# Designing a minibinder against a cyanobacterial universal stress protein

A phenylalanine on a loop of the target, a universal stress protein from Cyanophyceae, lies against the second and third helices of an 81-residue minibinder. Nearby, a target helix offers both nonpolar side chains and glutamates.

Target sequence: MYKKILVAVDDSELGEQVFQTALDLAQHYQARMMLIHVLSPTHESYPDPIFTTPLASGVYVGLHEEVMRAYAEQWENFEQKGLDMLRNLTQIATEKGVPTEFTQALGDAGRAICDLAKDWESDLIVLGRRGLKGLSEFFLGSVSNYVLHNAHCCVLTVQRRRD

Starting binder: HELTEEELEEALKELAEDILKNPEDYGAGAVANAEPAKALMQNPKLSLEDKKQLLKDFQRFAKEMKKYAKERRKRNPKYRQ

Computed backbone of the complex, before any changes:
């Protein structure tokens, strides 16, 4: 019987299925939910680092303050978009009678999920299983793989419905 | 007074490690650049002058990111770690 369900969400179609699966379980068990969205700075959809080796010869050209500020605003937009998603999902769950909190974390997703699960004392973690094209049966995503090996509680991985 | 190459490298490493240990204080943009900045400082093709400018820029960058992270927390006071 699950009472505290941690749900790892993002703004993908699989993330939507993850949320809905967790919501159905929480309604059934009369559980509460914690939603987590992790900003993983190395993810391809996020801005590239600006302290890289942009120079072929190893000559370093200094950075303009305006570049630094634009970079900060770009990241702020991604952070705000994630918070808006979390608020929307929390409202949906609350309207369906499931007490729900949310957290946005920063860094390595697998570690952030496991750490929050432990600190919040979750008894179930629900997250997506990331598949590759044509090879989804042979590969877990790096996040789900880490969580399965390191979680202190039960883990449910949600797969895209193909049957 | 001039810092040695080793002192410049250590100063940048200390700041990058502070960012990684305190990600909420600096925000996602700073975290994304902590390891890249350390790697760039270790590039043997950078001159001493290049490394001085890099440290200066990374210090300014961390300060700017910290300022934006503080402003974001004011708008979202219930934000959890």
């Amino acid at each position: 019987m699950y009472k505290k369900i941690l749900v790892a969400v993002d703004d993908s179609e699989l993330g939507e299925q993850v949320f809905q699966t967790a919501l159905d379980l929480a309604q059934h068990y009369q559980a509460r939910m914690m939603l987590i969205h992790v900003l993983s700075p190395t993810h391809e959809s996020y801005p590239d680092p600006i302290f890289t080796t942009p120079l072929a010869s190893g000559v370093y050209v200094g950075l303009h303050e305006e570049v630094m500020r634009a970079y900060a605003e770009q990241w702020e937009n991604f952070e705000q978009k994630g918070l808006d998603m979390l608020r929307n999902l929390t409202q949906i769950a609350t309207e369906k009678g499931v007490p729900t909190e949310f957290t946005q974390a920063l860094g390595d997703a697998g570690r952030a999920i496991c750490d929050l699960a432990k600190d919040w004392e979750s008894d179930l973690i629900v997250l997506g299983r990331r598949g590759l094209k044509g090879l989804s049966e042979f590969f877990l995503g790096s996040v789900s793989n880490y969580v399965l090996h390191n979680a202190h509680c039960c883990v449910l991985t949600v797969q895209r419905r193909r049957d | 007074h001039e810092l040695t190459e080793e002192e410049l490298e250590e100063a940048l490493k200390e700041l990058a490690e502070d960012i990684l240990k305190n990600p909420e204080d600096y925000g996602a943009g700073a975290v994304a650049n902590a390891e890249p900045a350390k790697a760039l400082m270790q590039n043997p093709k950078l001159s001493l002058e290049d490394k001085k400018q890099l440290l200066k820029d990374f210090q300014r960058f961390a300060k700017e990111m910290k300022k934006y992270a503080k402003e974001r927390r004011k708008r979202n006071p219930k934000y959890r770690q």

All structures and outcomes here come from computational prediction, and none is measured. Each trial alters the best design so far, called the parent.

Trial 1. With phenylalanine in place of Tyr68, the binder ranks about level with the parent. This third-helix ring loses its hydroxyl, stays against the target's Ala72 and also meets Arg69. Elsewhere, packing grows at the target's Met68 and thins at Thr52 and Tyr60. The parent stays.

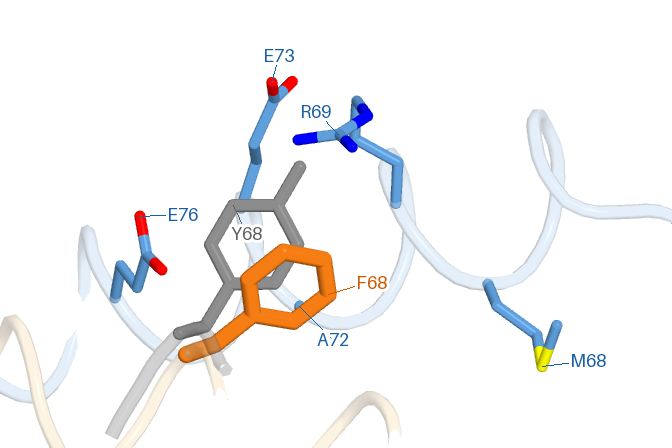
Phenylalanine (orange) in place of binder Tyr68 (gray), with target residues including Arg69 and Ala72 in blue. Dashes in these pictures mark polar contacts in a single prediction; some don't hold up in repeat predictions, and the text doesn't count them.

Trial 2. Proline in place of the binder's Ala28 and glutamate in place of Asp50 leave predicted affinity essentially unchanged. In the second helix, proline still touches the target's Trp75 and Leu106 but loses the backbone hydrogen bond to Glu79, plausibly because it has no amide hydrogen. In the third, glutamate only grazes the target's Tyr60, where aspartate rested. Neither is kept.

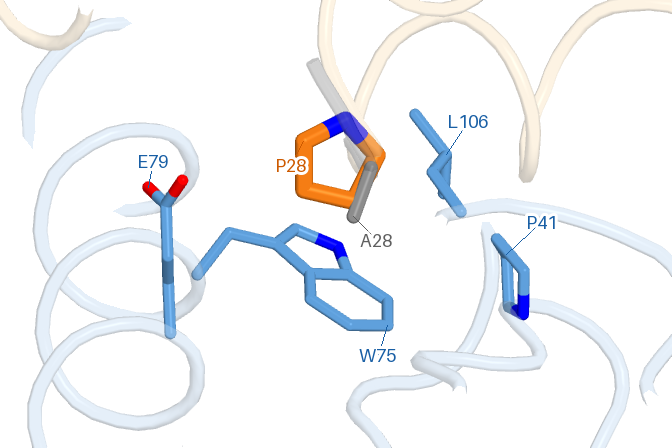
Proline in place of binder Ala28, near target Trp75, Glu79 and Leu106.

Trial 3. Serine in place of the binder's Asn43 makes little difference to the ranking. This loop asparagine only brushes the target's Thr53, and the shorter serine has no lasting partner, so there seems little to lose. Asparagine remains.

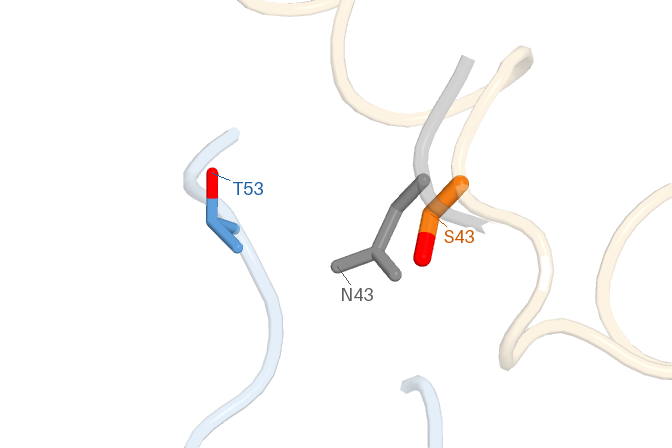
Serine in place of binder Asn43, with target Thr53.

Trial 4. The binder takes alanine in place of Pro23 and methionine in place of Leu40, and the modelled interface holds steady. Alanine preserves the loop's contact with the target's Leu106. In the second helix, methionine lies against the target's Phe51 and Pro54 instead of Thr52, Thr53 and Tyr60, perhaps an even exchange. Both are set aside.

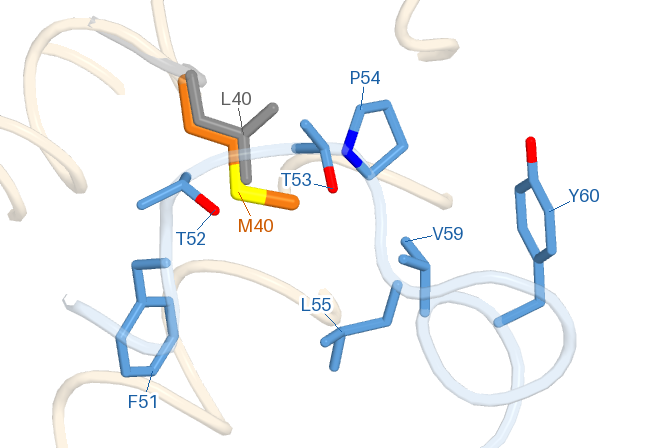
Methionine in place of binder Leu40, near target Phe51, Thr53, Pro54 and Tyr60.

Trial 5. Tryptophan in place of the binder's Asn33 is expected to reduce affinity greatly. From the second helix, asparagine hydrogen-bonds to the target's Tyr71 and to the backbone of Ile50 and Phe51. Tryptophan merely leans on Tyr71, and the binder's Ala37 and Leu40 lose contacts with the target loop. The bulky ring probably fits poorly where a small amide satisfies buried polar groups. Asparagine stays.

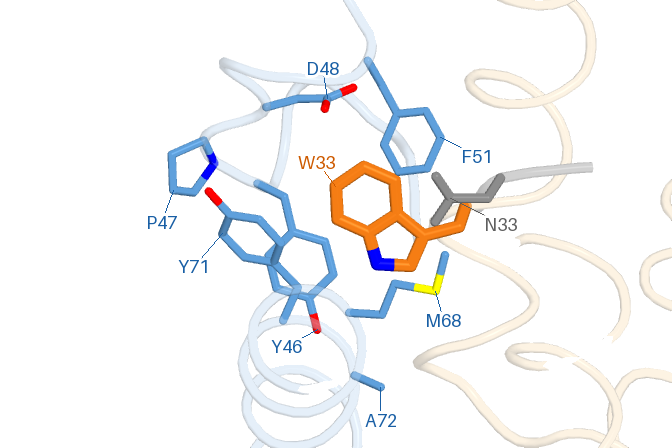
Tryptophan in place of binder Asn33, near target Phe51, Met68 and Tyr71.

Trial 6. With tryptophan in place of Asp50, the binder ranks much as before. This third-helix position shifts from the target's Tyr60 to Val59. Elsewhere, hydrogen bonds to the target's Tyr60 and Glu79 disappear, possibly offset by added packing at Ile50 and Met68. The parent is retained.

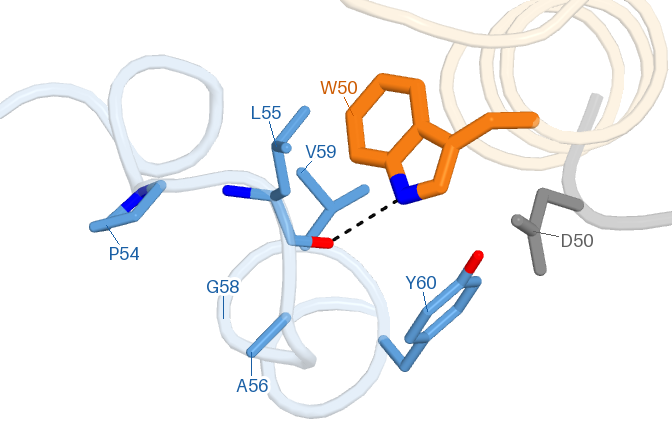
Tryptophan in place of binder Asp50, beside target Val59 and Tyr60.

Trial 7. Valine in place of the binder's Arg60 has no clear effect on predicted affinity. The third-helix arginine hydrogen-bonds to the target's Leu63 backbone and lies along Met68, whereas valine scarcely reaches Met68. Those contacts appear dispensable, but valine is not adopted.

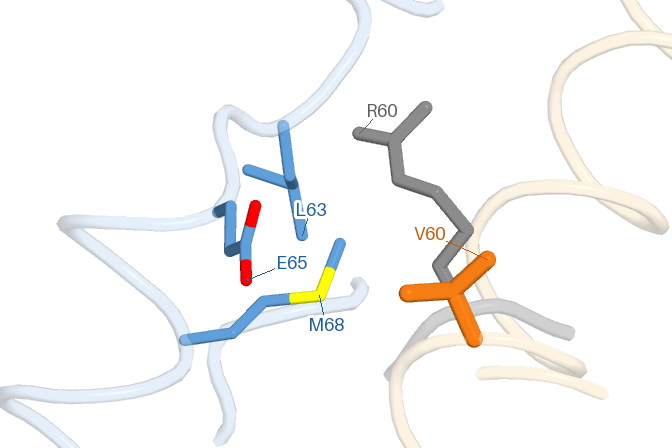
Valine in place of binder Arg60, with target Leu63, Glu65 and Met68.

Trial 8. Aspartate in place of the binder's Arg72 leaves the ranking about the same. The third helix loses a salt bridge to the target's Glu79 and now holds a negative charge near Glu76 and Glu79. That would normally be unfavorable, so the contacts do not explain the result. Arginine remains.

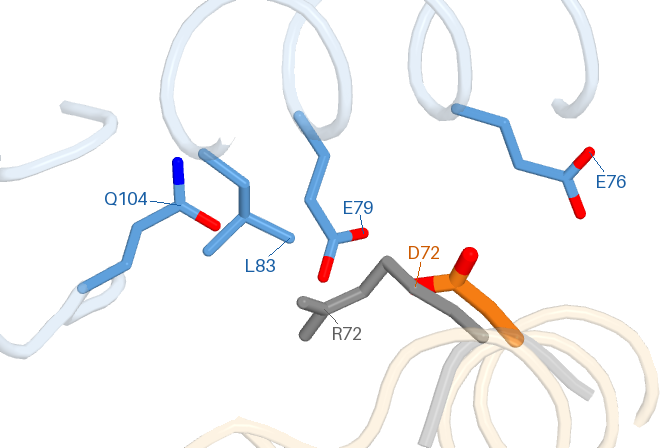
Aspartate in place of binder Arg72, near target Glu76 and Glu79.

Trial 9. With leucine in place of the binder's Glu64, the modelled interface improves. The third-helix glutamate has no consistent partner, while leucine settles against the target's Met68 and Arg69. Covering their nonpolar portions probably helps, although contacts also shift elsewhere, including new packing along the target's glutamates. Leu64 is carried forward.

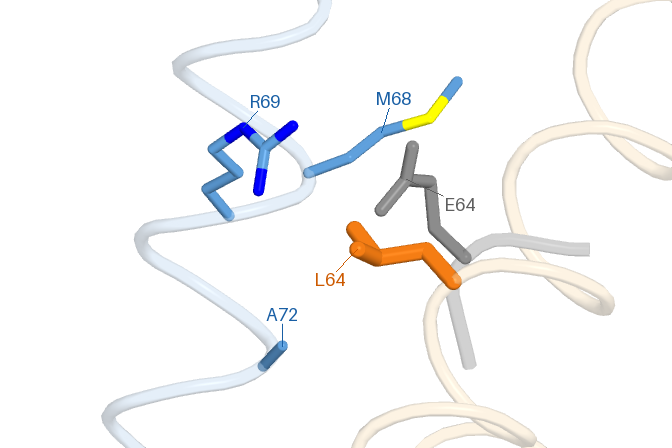
Leucine in place of binder Glu64, with target Met68, Arg69 and Ala72.

Trial 10. Given methionine in place of Asn33 and alanine in place of Leu40, the binder ranks lower. Methionine reaches the same target residues as asparagine without its hydrogen bonds. Alanine, further along the second helix, gives up the target's Thr53 and Tyr60 for Leu55. This trial cannot separate their effects, and both are dropped.

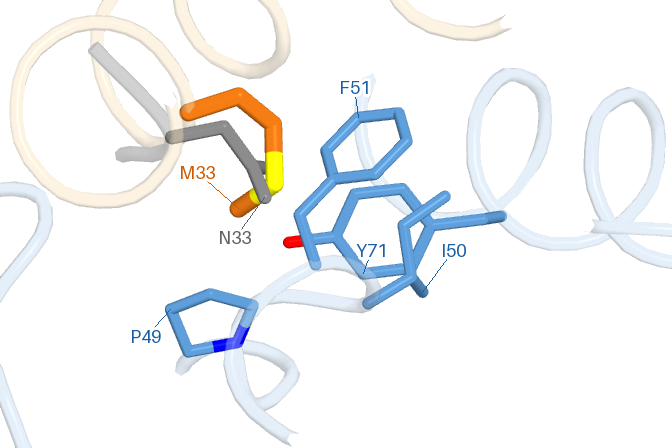
Methionine in place of binder Asn33, with target Pro49, Ile50, Phe51 and Tyr71.

Trial 11. Lysine in place of the binder's Pro23 and asparagine in place of Tyr79 are together expected to enhance affinity. Both sit in loops. Lysine touches the target's Leu106 as proline does, while asparagine rests against Phe102, which tyrosine only skims. That closer fit may help, but neither replacement can be credited alone. Both enter the parent.

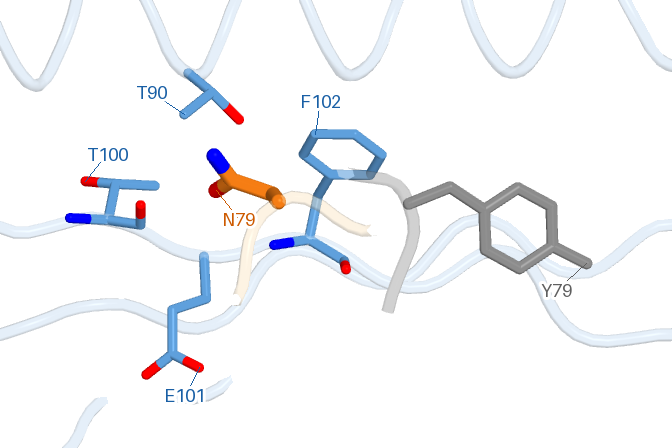
Asparagine in place of binder Tyr79, near target Glu101 and Phe102, with the old binder overlaid on the new pose.

Trial 12. Lysine in place of the binder's Arg60 ranks on a par with the parent. It keeps the positive charge and the contact with the target's Met68 but loses the salt bridge arginine now makes with Glu65, suggesting that this pairing adds little. Arginine is retained.

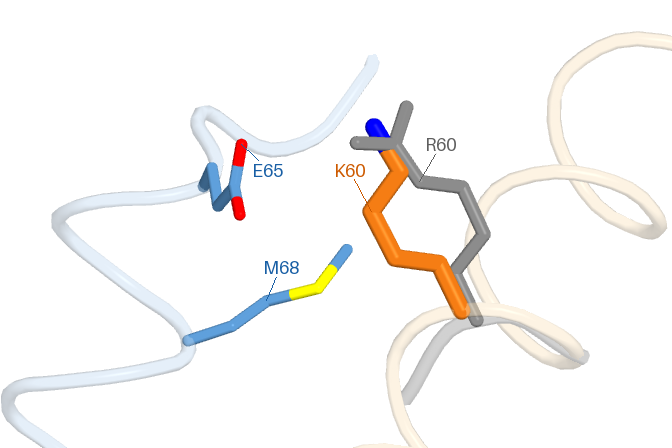
Lysine in place of binder Arg60, with target Glu65 and Met68.

Trial 13. With methionine in place of the binder's Asn33, this time alone, the modelled interface deteriorates sharply. Methionine nestles among the target's Pro49, Ile50, Phe51 and Tyr71, but the hydrogen bonds vanish, and the binder's Leu40 parts from the target's Thr52 and Thr53. As with tryptophan, nonpolar contact seems unable to substitute for the amide. The parent stands.

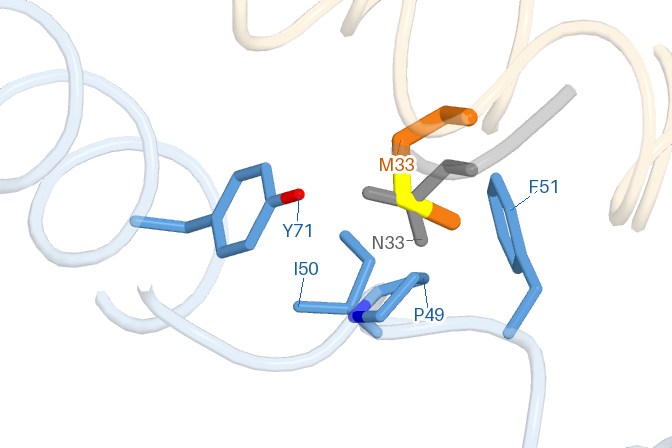
Methionine in place of binder Asn33, among target Pro49, Ile50, Phe51 and Tyr71.

Trial 14. Tyrosine in place of the binder's Arg72 is expected to leave affinity much the same. Salt bridges to the target's Glu76 and Glu79 give way to hydrogen bonds with Gln104 and the Glu79 backbone. These might compensate, but since aspartate is also tolerated, the position may simply be permissive. Arginine stays.

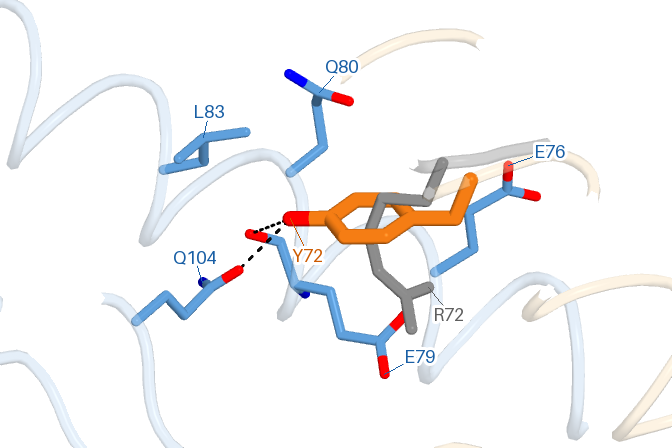
Tyrosine in place of binder Arg72, near target Glu76, Glu79, Gln80 and Gln104.

Trial 15. With glycine in place of Lys78, the binder ranks higher. This loop lysine has no stable target contact, and glycine only grazes the target's Phe102. However, the binder's Asn79 now meets the target's Leu83 and hydrogen-bonds to the Gln104 backbone, while the binder's Arg80 reaches the target's Met34. Glycine's backbone freedom may let these neighbors settle, and the replacement is kept.

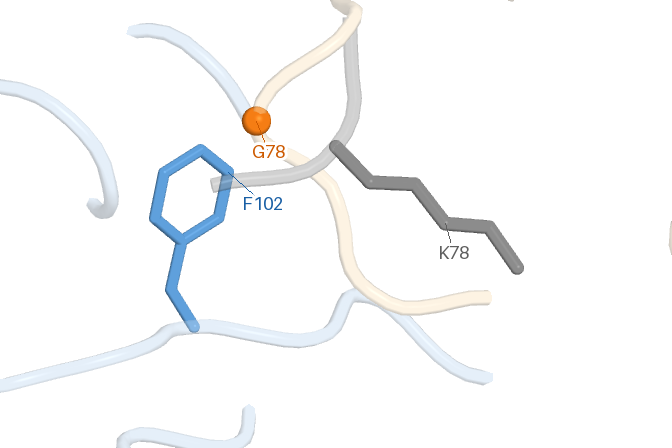
Glycine in place of binder Lys78, with target Phe102.

The best design carries Lys23, Leu64, Gly78 and Asn79. It ranks far higher than the start, and its interface is predicted with confidence.

Final binder: HELTEEELEEALKELAEDILKNKEDYGAGAVANAEPAKALMQNPKLSLEDKKQLLKDFQRFAKLMKKYAKERRKRNPGNRQ

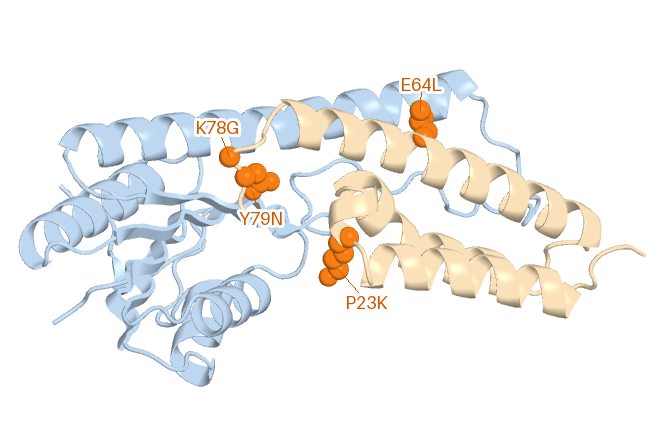
The final complex, with the target pale blue, the binder pale orange and side chains that differ from the start as orange spheres.

The predictions most clearly favor asparagine at binder position 33, where a compact amide bonds to the target's loop backbone and Tyr71. They disfavor larger, mostly nonpolar residues there, such as methionine and tryptophan. The binder's Ala37, Leu54, Phe58 and Phe61 form a nonpolar seat for the target's Phe51, although no trial varies them.

The predictions also favor a nonpolar side chain such as leucine at binder position 64, against the target's Met68, and flexible glycine at binder position 78, where the tail approaches a target strand. The binder's Lys23 and Asn79 are supported only as a pair. Binder positions 43, 50, 60, 68 and 72 tolerate the replacements tried, and the salt bridges from 60 and 72 appear to matter far less to predicted affinity than the hydrogen bonds from Asn33.